Reading the interface between a nanobody and a response regulator

The starting design is a 116-residue nanobody set against a response regulator transcription factor from Uliginosibacterium, possibly just one domain of that protein. Every structure and outcome here comes from a predictive model, and none has been tested by experiment.

Target sequence: MGKRILIVDDDSKIASSIEFLLRREGHDVEVVTSASDAIECVEEFWPALAFVATHLPDRDGYELCAALRAIPTEAPPHLVLVSPAVDDAVKARGSAAGADDFVQYPLVTLELLARVRPILEK

Starting nanobody: EVQLVESGGGLVQAGGSLRLSCAASGSISDSLNVGWYRQAPGKQRVVVASIFFDDVTFYSNSVKGRFTISRDNAKNTVYLQMNSLKPEDTAVYYCWLELFDDNLYWGQGTQVTVSS

Predicted structure:
């Protein structure tokens, strides 16, 4: 059964490739390019999983993760921070902001699919 | 079964250029994704650049504007043109190839050393 997936990334070409693969897996995918658009989007499209780029044009992705985590909900989304490099500093800051997971983006796409399938089956 | 062989690494002074090649023993024209990682001593591997099946290219922020990924499907070869090299670009560079049938291949790597 398909799940709602949000992708927040200001490079829409990067995001559209991942969107294609997730839609092929049967999921409903929304892509937005700013933190403010993400906040507006979740009012009508509450995701089971959200990919959030650490760098966004209007605020950083860490701030967006904290804002999403602050919204009261009975179905908290799985928040995945996406960065060109994932080191200990990114992981520490992301965890403090409420991120559940971290991926290097772009990445090897078979590794992404294998990682997200168990999360979406919950 | 596909084998990947990287070449073109070496020692270069800061500001210089190198061109890495990754020769595949099989076709790359139907690849899902192909690209380059690098790994500095004691650090995690990081993606440098990749080409997706729809020819969209991706770059890490640290190399945007300096590096260019390309491929020649007739030669089954992926290239990484590295310009304006910095000491922090020093790493082993690996290529990878990802096929639609869930097969994933890695090269053995080529050393790039940028001296100041």
């Amino acid at each position: 059964m398909g799940k709602r997936i949000l992708i927040v990334d200001d490079d829409s070409k990067i995001a559209s490739s991942i969107e294609f693969l997730l839609r092929r897996e049967g999921h409903d995918v929304e892509v937005v390019t700013s933190a403010s658009d993400a906040i507006e989007c979740v009012e009508e499209f509450w995701p089971a999983l959200a990919f959030v780029a650490t760098h966004l044009p209007d605020r950083d992705g860490y701030e967006l993760c904290a804002a999403l985590r602050a919204i009261p909900t009975e179905a908290p989304p799985h928040l995945v921070l996406v960065s060109p490099a994932v080191d200990d500093a990114v992981k520490a800051r992301g965890s403090a902001a409420g991120a559940d997971d971290f991926v290097q983006y772009p990445l090897v796409t078979l590794e992404l699919l294998a990682r997200v399938r168990p999360i979406l089956e919950k | 079964e596909v084998q990947l062989v990287e070449s073109g690494g070496g020692l270069v002074q800061a500001g210089g250029s190198l061109r890495l090649s990754c020769a595949a023993s099989g076709s790359i024209s139907d690849s899902l994704n192909v690209g380059w990682y690098r790994q500095a001593p004691g650090k995690q591997r990081v993606v440098v650049a990749s080409i997706f099946f729809d020819d969209v290219t991706f770059y890490s922020n640290s190399v945007k504007g300096r590096f260019t990924i390309s491929r020649d499907n007739a030669k089954n070869t992926v290239y990484l043109q590295m310009n304006s090299l910095k000491p922090e670009d020093t790493a082993v560079y690996y290529c990878w190839l990802e096929l639609f049938d869930d097969n994933l291949y890695w090269g053995q790597g080529t050393q790039v050393t940028v001296s100041s």

Residues are numbered sequentially along each chain, not by an antibody scheme. The nanobody's CDR2 lies along a target helix, with Val56 on target Lys13, Phe53 on target Phe20, and Phe52 on target Ser17, Leu21 and Thr109. Its Phe58 spans target Ile14 and Pro106, while Leu32 in CDR1 meets target Leu21 and Leu110. From CDR3, Trp96, Glu98 and Leu104 gather around target Val108, and Glu98 hydrogen bonds to target Thr109 and Leu110. Framework residues Val47 and Asn61 touch target Pro106 and Pro84, respectively.

Every swap is in the nanobody. Each variant is built from, and compared with, the best design so far.

1. What does tryptophan in place of Phe58, in CDR2, do? Prediction: the modelled interaction gets much weaker. Phenylalanine rests against target Ile14 and Pro106, but with tryptophan the model cannot place the nanobody reliably. The larger double ring may not fit between the target's helix and loop. Phe58 stays.

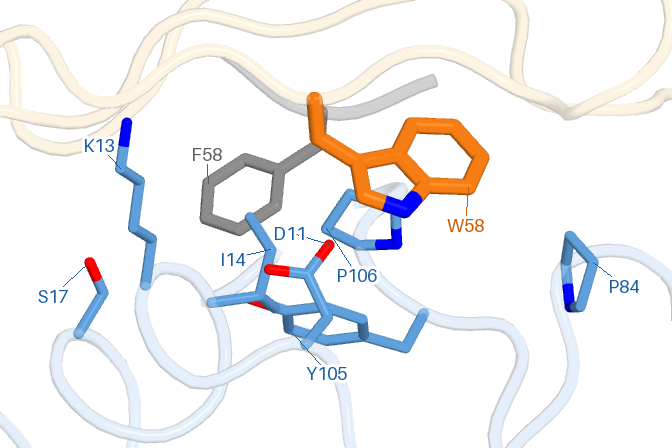
Tryptophan in place of Phe58 near target Ile14, Tyr105 and Pro106, with the old side chain gray, the new one orange and the target's residues blue. The close-ups each come from a single predicted structure, whose polar contacts are dashed; the description keeps to bonds found in a majority of the models.

2. How does tyrosine in place of Leu32, in CDR1, fare? Prediction: the swap is expected to diminish binding greatly. Leucine makes nonpolar contact with target Leu21 and Leu110, whereas the variant has no dependable arrangement. A rigid ring tipped with a hydroxyl is plausibly too bulky for this spot, and the swap is dropped.

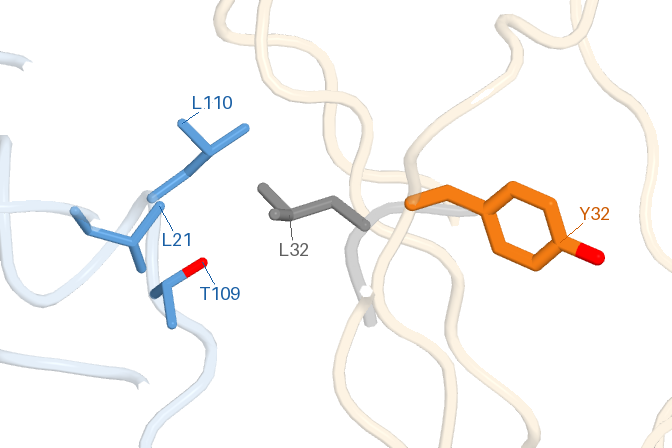
Tyrosine in place of Leu32, with target Leu21, Thr109 and Leu110.

3. What follows from lysine in place of Asp102, in CDR3? Prediction: by the model, the variant is far less likely to bind. Aspartate only grazes target Leu110, yet lysine leaves the complex uncertain. A positive charge may be unwelcome here, though so light a contact does not explain the loss. Asp102 remains.

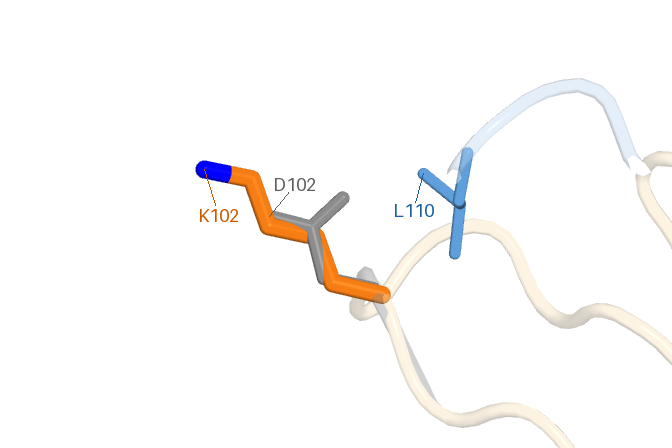
Lysine in place of Asp102 near target Leu110, with the variant laid onto the earlier design's pose.

4. What about histidine in place of Leu104, also in CDR3? Prediction: the modelled interface deteriorates sharply. Leucine lies against target Val108, and with histidine no clear binding mode emerges. A flat, polar ring is probably a poor partner for valine's methyl groups, so leucine is kept.

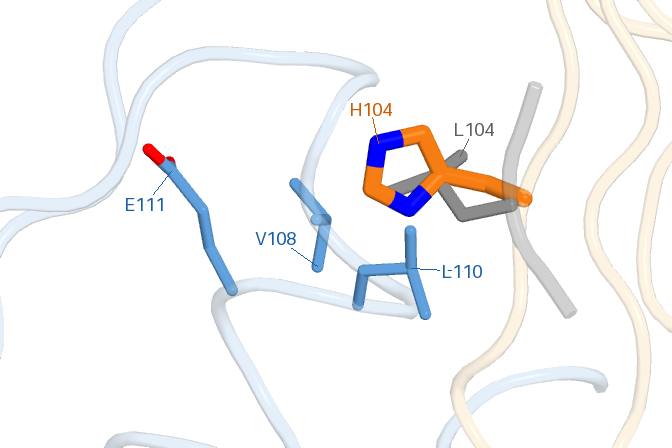
Histidine in place of Leu104, with target Val108, Leu110 and Glu111.

5. What happens with tyrosine in place of Asn33 (CDR1), leucine in place of Phe58, and valine in place of Leu99 (CDR3)? Prediction: computed affinity falls steeply. Asn33 skims target Leu107 and Thr109, Phe58 covers target Ile14 and Pro106, and Leu99 brushes target Leu110. The variant has no reliable placement. Added bulk at 33 or altered packing at 58 could be responsible, but the effects cannot be separated. None is kept.

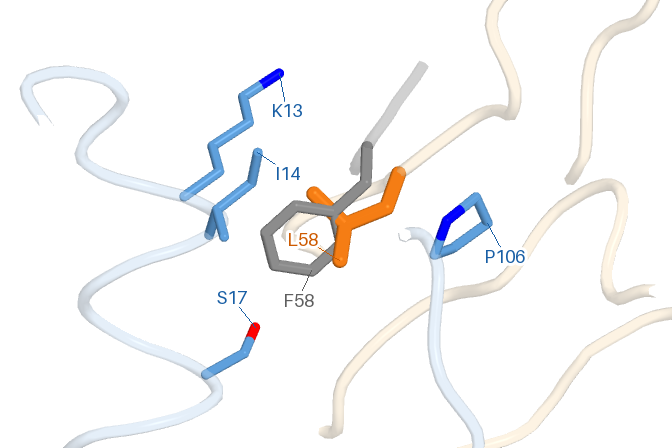
Leucine in place of Phe58, with target Lys13, Ile14, Ser17 and Pro106.

6. How does leucine in place of Asp102 fare? Prediction: the modelled interaction gets stronger. Where aspartate hardly reached target Leu110, leucine settles against it, a nonpolar pairing that may account for the gain. Elsewhere, the nanobody's Thr57 gains a backbone hydrogen bond to target Lys13, while its Phe52 leaves target Thr109. This becomes the best design so far.

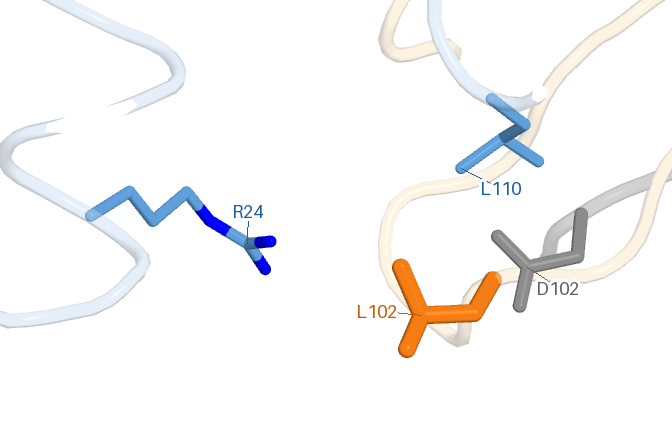
Leucine in place of Asp102, with target Arg24 and Leu110.

7. What comes of histidine in place of Asn33, glutamine in place of Glu98, and isoleucine in place of Asn103 (CDR3)? Prediction: the trio is expected to diminish binding severely. Beforehand, Asn33 hydrogen bonds to the backbone of target Leu107, Glu98 bonds to target Thr109 and Leu110, and Asn103 just grazes target Leu110. Afterwards the docking is uncertain. Glutamine turns one of glutamate's acceptor oxygens into a donor group, which could upset the backbone bonds, but any of these swaps may contribute. All are discarded.

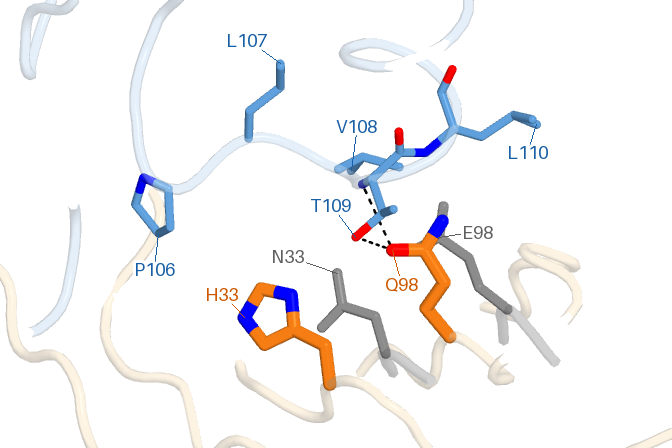
Glutamine in place of Glu98 and histidine in place of Asn33, with target Pro106 through Leu110.

8. What does valine in place of Leu104 do? Prediction: computed affinity falls a long way. Leucine's contact with target Val108 gives way to a complex the model cannot resolve. Valine is nonpolar but shorter; together with histidine, it suggests that this position needs both reach and a hydrocarbon tip. Leu104 stays.

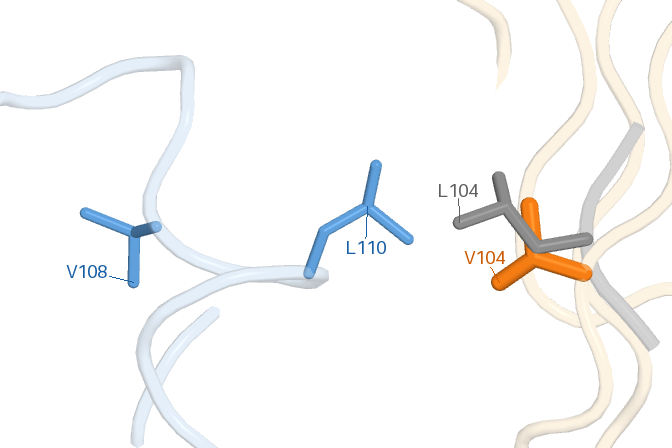
Valine in place of Leu104, with target Val108 and Leu110.

9. What about isoleucine in place of both Val56 and Thr57, in CDR2? Prediction: the variant is much less likely to bind, according to the model. Both original residues meet target Lys13, valine by packing and threonine through a backbone hydrogen bond. The variant finds no settled position. Larger side chains might shift this stretch, though neither swap can be singled out, and neither is retained.

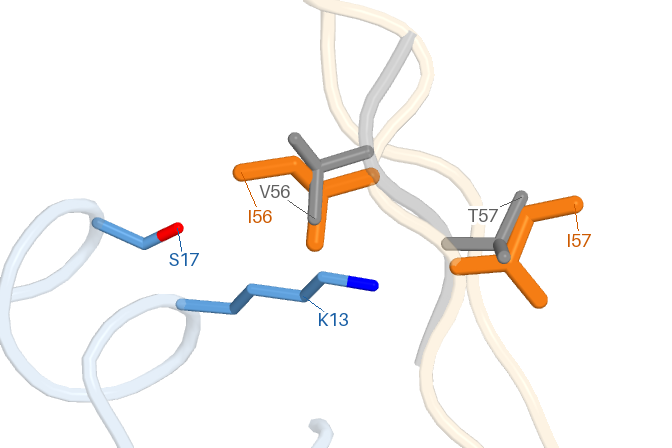
Isoleucine in place of Val56 and Thr57, with target Lys13 and Ser17.

10. How does asparagine in place of Val56 fare? Prediction: the modelled interface deteriorates badly. Valine leans on target Lys13, while asparagine yields no trustworthy complex. Lysine has a hydrocarbon stem beneath its charge, which may suit a compact nonpolar neighbor better than an amide. Val56 remains.

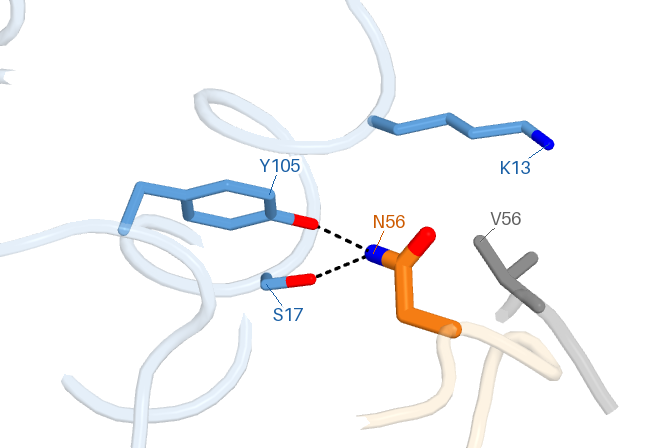
Asparagine in place of Val56, with target Lys13, Ser17 and Tyr105.

11. What follows from serine in place of Phe58, with tyrosine in place of both Trp96 and Phe100 in CDR3? Prediction: the modelled interaction gets far weaker. At this stage Phe58 touches target Lys13, Ile14, Tyr105 and Pro106, and Trp96 covers target Val108. Phe100 meets target Phe20 and Arg24, with a backbone hydrogen bond to the latter. The variant cannot be placed with confidence. Each swap adds a hydroxyl at a packing position, which may be costly, but their shares are unknown. All are dropped.

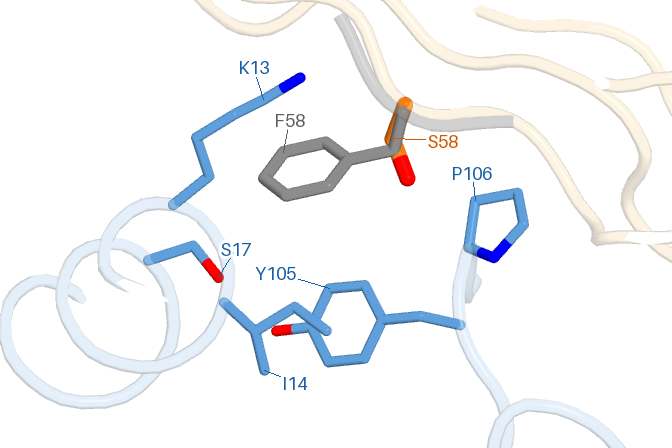
Serine in place of Phe58 near target Ile14, Tyr105 and Pro106, with the variant laid onto the earlier design's pose.

12. What happens with proline in place of Phe58 and serine in place of Asn103? Prediction: computed affinity rises. Proline keeps only target Pro106 of phenylalanine's partners, and serine, like asparagine, scarcely touches target Leu110. Around them, the nanobody's Leu32 now packs against target Ser17, its Asn33 hydrogen bonds to that serine, and its Phe53 reaches target Ser16. Asn33 gives up the backbone of target Leu107, Phe52 leaves target Ser17, and Val56 leaves target Lys13. This reseating may compensate for the missing ring, but neither swap can take sole credit. Both enter the best design so far.

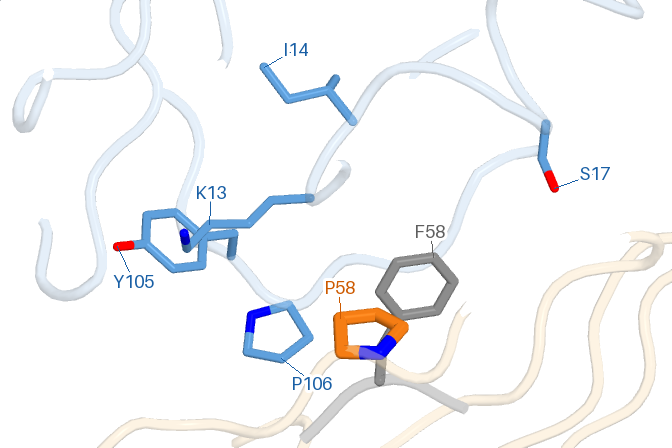
Proline in place of Phe58, with target Lys13, Ile14, Tyr105 and Pro106.

13. What comes of aspartate in place of Asn33, isoleucine in place of Leu102, and alanine in place of Ser103? Prediction: the model rates this variant far less likely to bind. Asn33 has been hydrogen bonding to target Ser17 and Thr109, Leu102 packing against target Leu21 and Leu110, and Ser103 brushing target Leu110. No dependable complex replaces this. Losing asparagine's donor group or moving leucine's branch point could matter, though the cause is not isolated. The swaps are set aside.

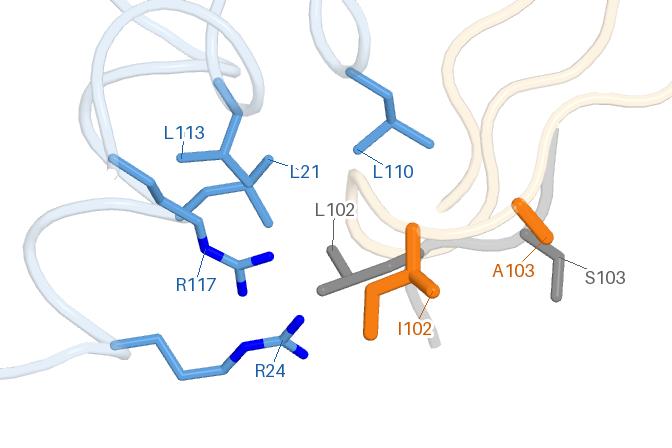
Isoleucine in place of Leu102 and alanine in place of Ser103 near target Leu21, Leu110 and Arg117, with the variant laid onto the earlier design's pose.

14. What does phenylalanine in place of Leu32 do? Prediction: the modelled interface deteriorates markedly. The ring keeps leucine's contacts with target Ser17 and Leu21 and adds target Phe20 and Thr109. However, the nanobody's Asn33 loses its hydrogen bonds to target Ser17 and Thr109, and its Phe53 leaves target Ser16. Extra bulk appears to buy contact at the neighbors' expense. Leu32 stays.

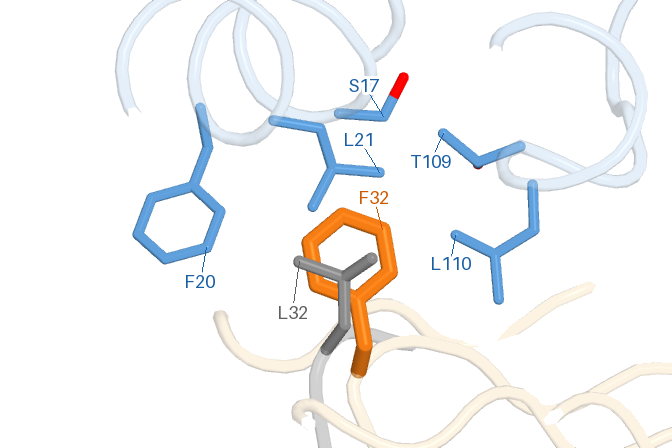
Phenylalanine in place of Leu32, with target Ser17, Phe20, Leu21 and Thr109.

15. What about leucine in place of Val56, histidine in place of Pro58, and glutamine in place of Glu98? Prediction: a large fall in computed affinity. Val56 now only skims target Ser12, Pro58 sits on target Pro106, and Glu98 bonds to the backbone of target Thr109 and Leu110. The variant's placement is unresolved. Glutamine at 98 also featured in variant 7, making it a suspect, but it is not tested alone. Nothing carries forward.

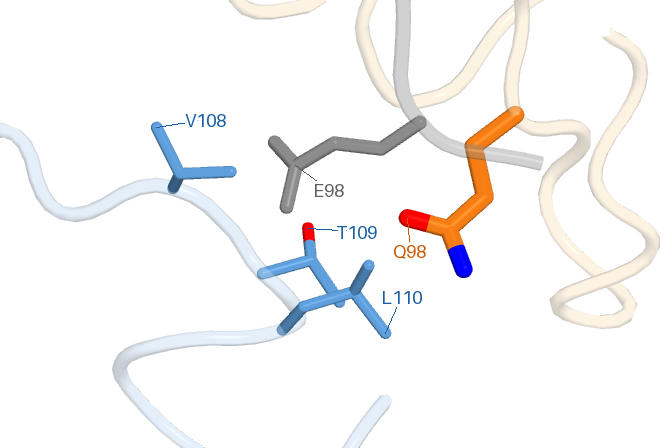
Glutamine in place of Glu98, with target Val108, Thr109 and Leu110.

16. What follows from leucine in place of Val34 (CDR1), phenylalanine in place of Pro58, and aspartate in place of Leu102? Prediction: together they are expected to boost binding. Phe58 extends beyond target Pro106 to regain target Lys13, Ile14 and Tyr105. Asp102 gives up target Leu21, keeps target Leu110, and forms a salt bridge with target Arg117, whose charge might also explain lysine's earlier result. Neither residue at 34 holds a steady target contact. The nanobody's Asn33 trades its bonds to target Ser17 and Thr109 for one to the backbone of target Leu107, plus packing on Thr109. Its Phe52 returns to target Ser17 as its Leu32 withdraws. Credit belongs to the set, which becomes the best design so far.

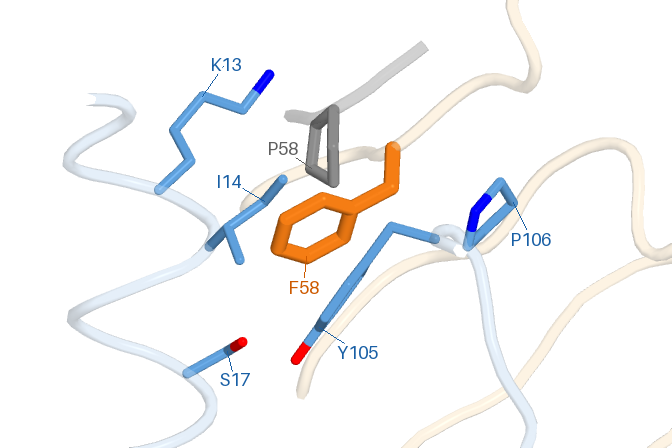
Phenylalanine in place of Pro58, with target Lys13, Ile14, Tyr105 and Pro106.

17. How does arginine in place of Leu32 fare? Prediction: the modelled interaction gets much weaker. Leucine rests on target Leu21, and arginine leaves the model without a convincing complex. A long, charged side chain seems ill suited to this nonpolar spot, where tyrosine and phenylalanine also appeared too large. Leucine is retained.

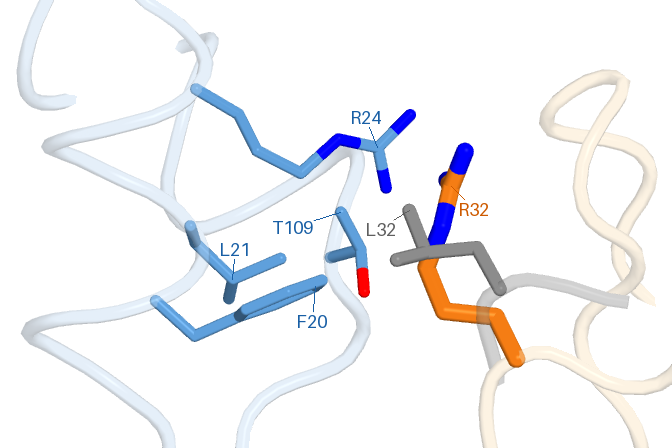
Arginine in place of Leu32, with target Phe20, Leu21, Arg24 and Thr109.

The best design overall is variant 16: EVQLVESGGGLVQAGGSLRLSCAASGSISDSLNLGWYRQAPGKQRVVVASIFFDDVTFYSNSVKGRFTISRDNAKNTVYLQMNSLKPEDTAVYYCWLELFDDSLYWGQGTQVTVSS

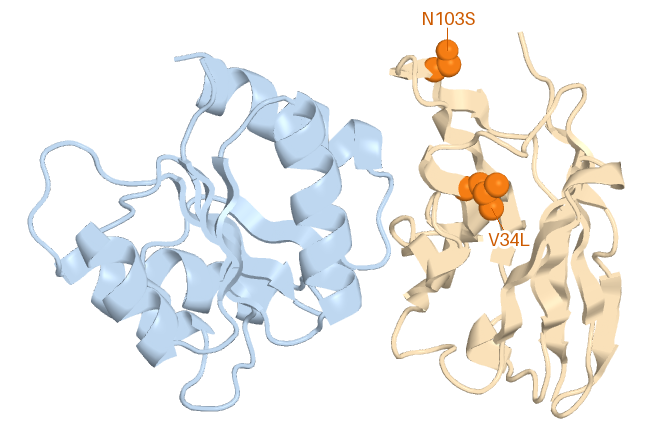
The whole final complex, with the target pale blue, the nanobody pale orange and the side chains that differ from the start as orange spheres.

Its predicted affinity is far above that of the starting design, and its interface is modelled with confidence. Because positions 58 and 102 return to their original residues, the only net changes are leucine in place of Val34 and serine in place of Asn103. Neither is a main contact, so the contacts do not explain the gain; an indirect effect on loop shape is possible.

For this target, the predictions favor nonpolar cover over the helix from Lys13 to Arg24 and the stretch from Tyr105 to Leu110. On the nanobody, that means leucine at 32 against target Leu21, valine at 56 against target Lys13, and leucine at 104 beside Trp96 against target Val108. Its Phe52, Phe53 and Phe100 surround target Phe20, although none is varied alone. Phenylalanine at 58 spans target Ile14 and Pro106, with proline workable in one combination.

The favored polar contacts join the nanobody's Glu98 to the backbone of target Thr109 and Leu110, and its Asn33 to the backbone of target Leu107; both residues are only ever swapped in groups. At the edges, its Arg45 pairs with target Glu111 and its Asp102 with target Arg117, while leucine at 102 offers a nonpolar alternative. The predictions argue against larger side chains at 32, tryptophan at 58, asparagine at 56, lysine at 102, and shorter or polar replacements at 104.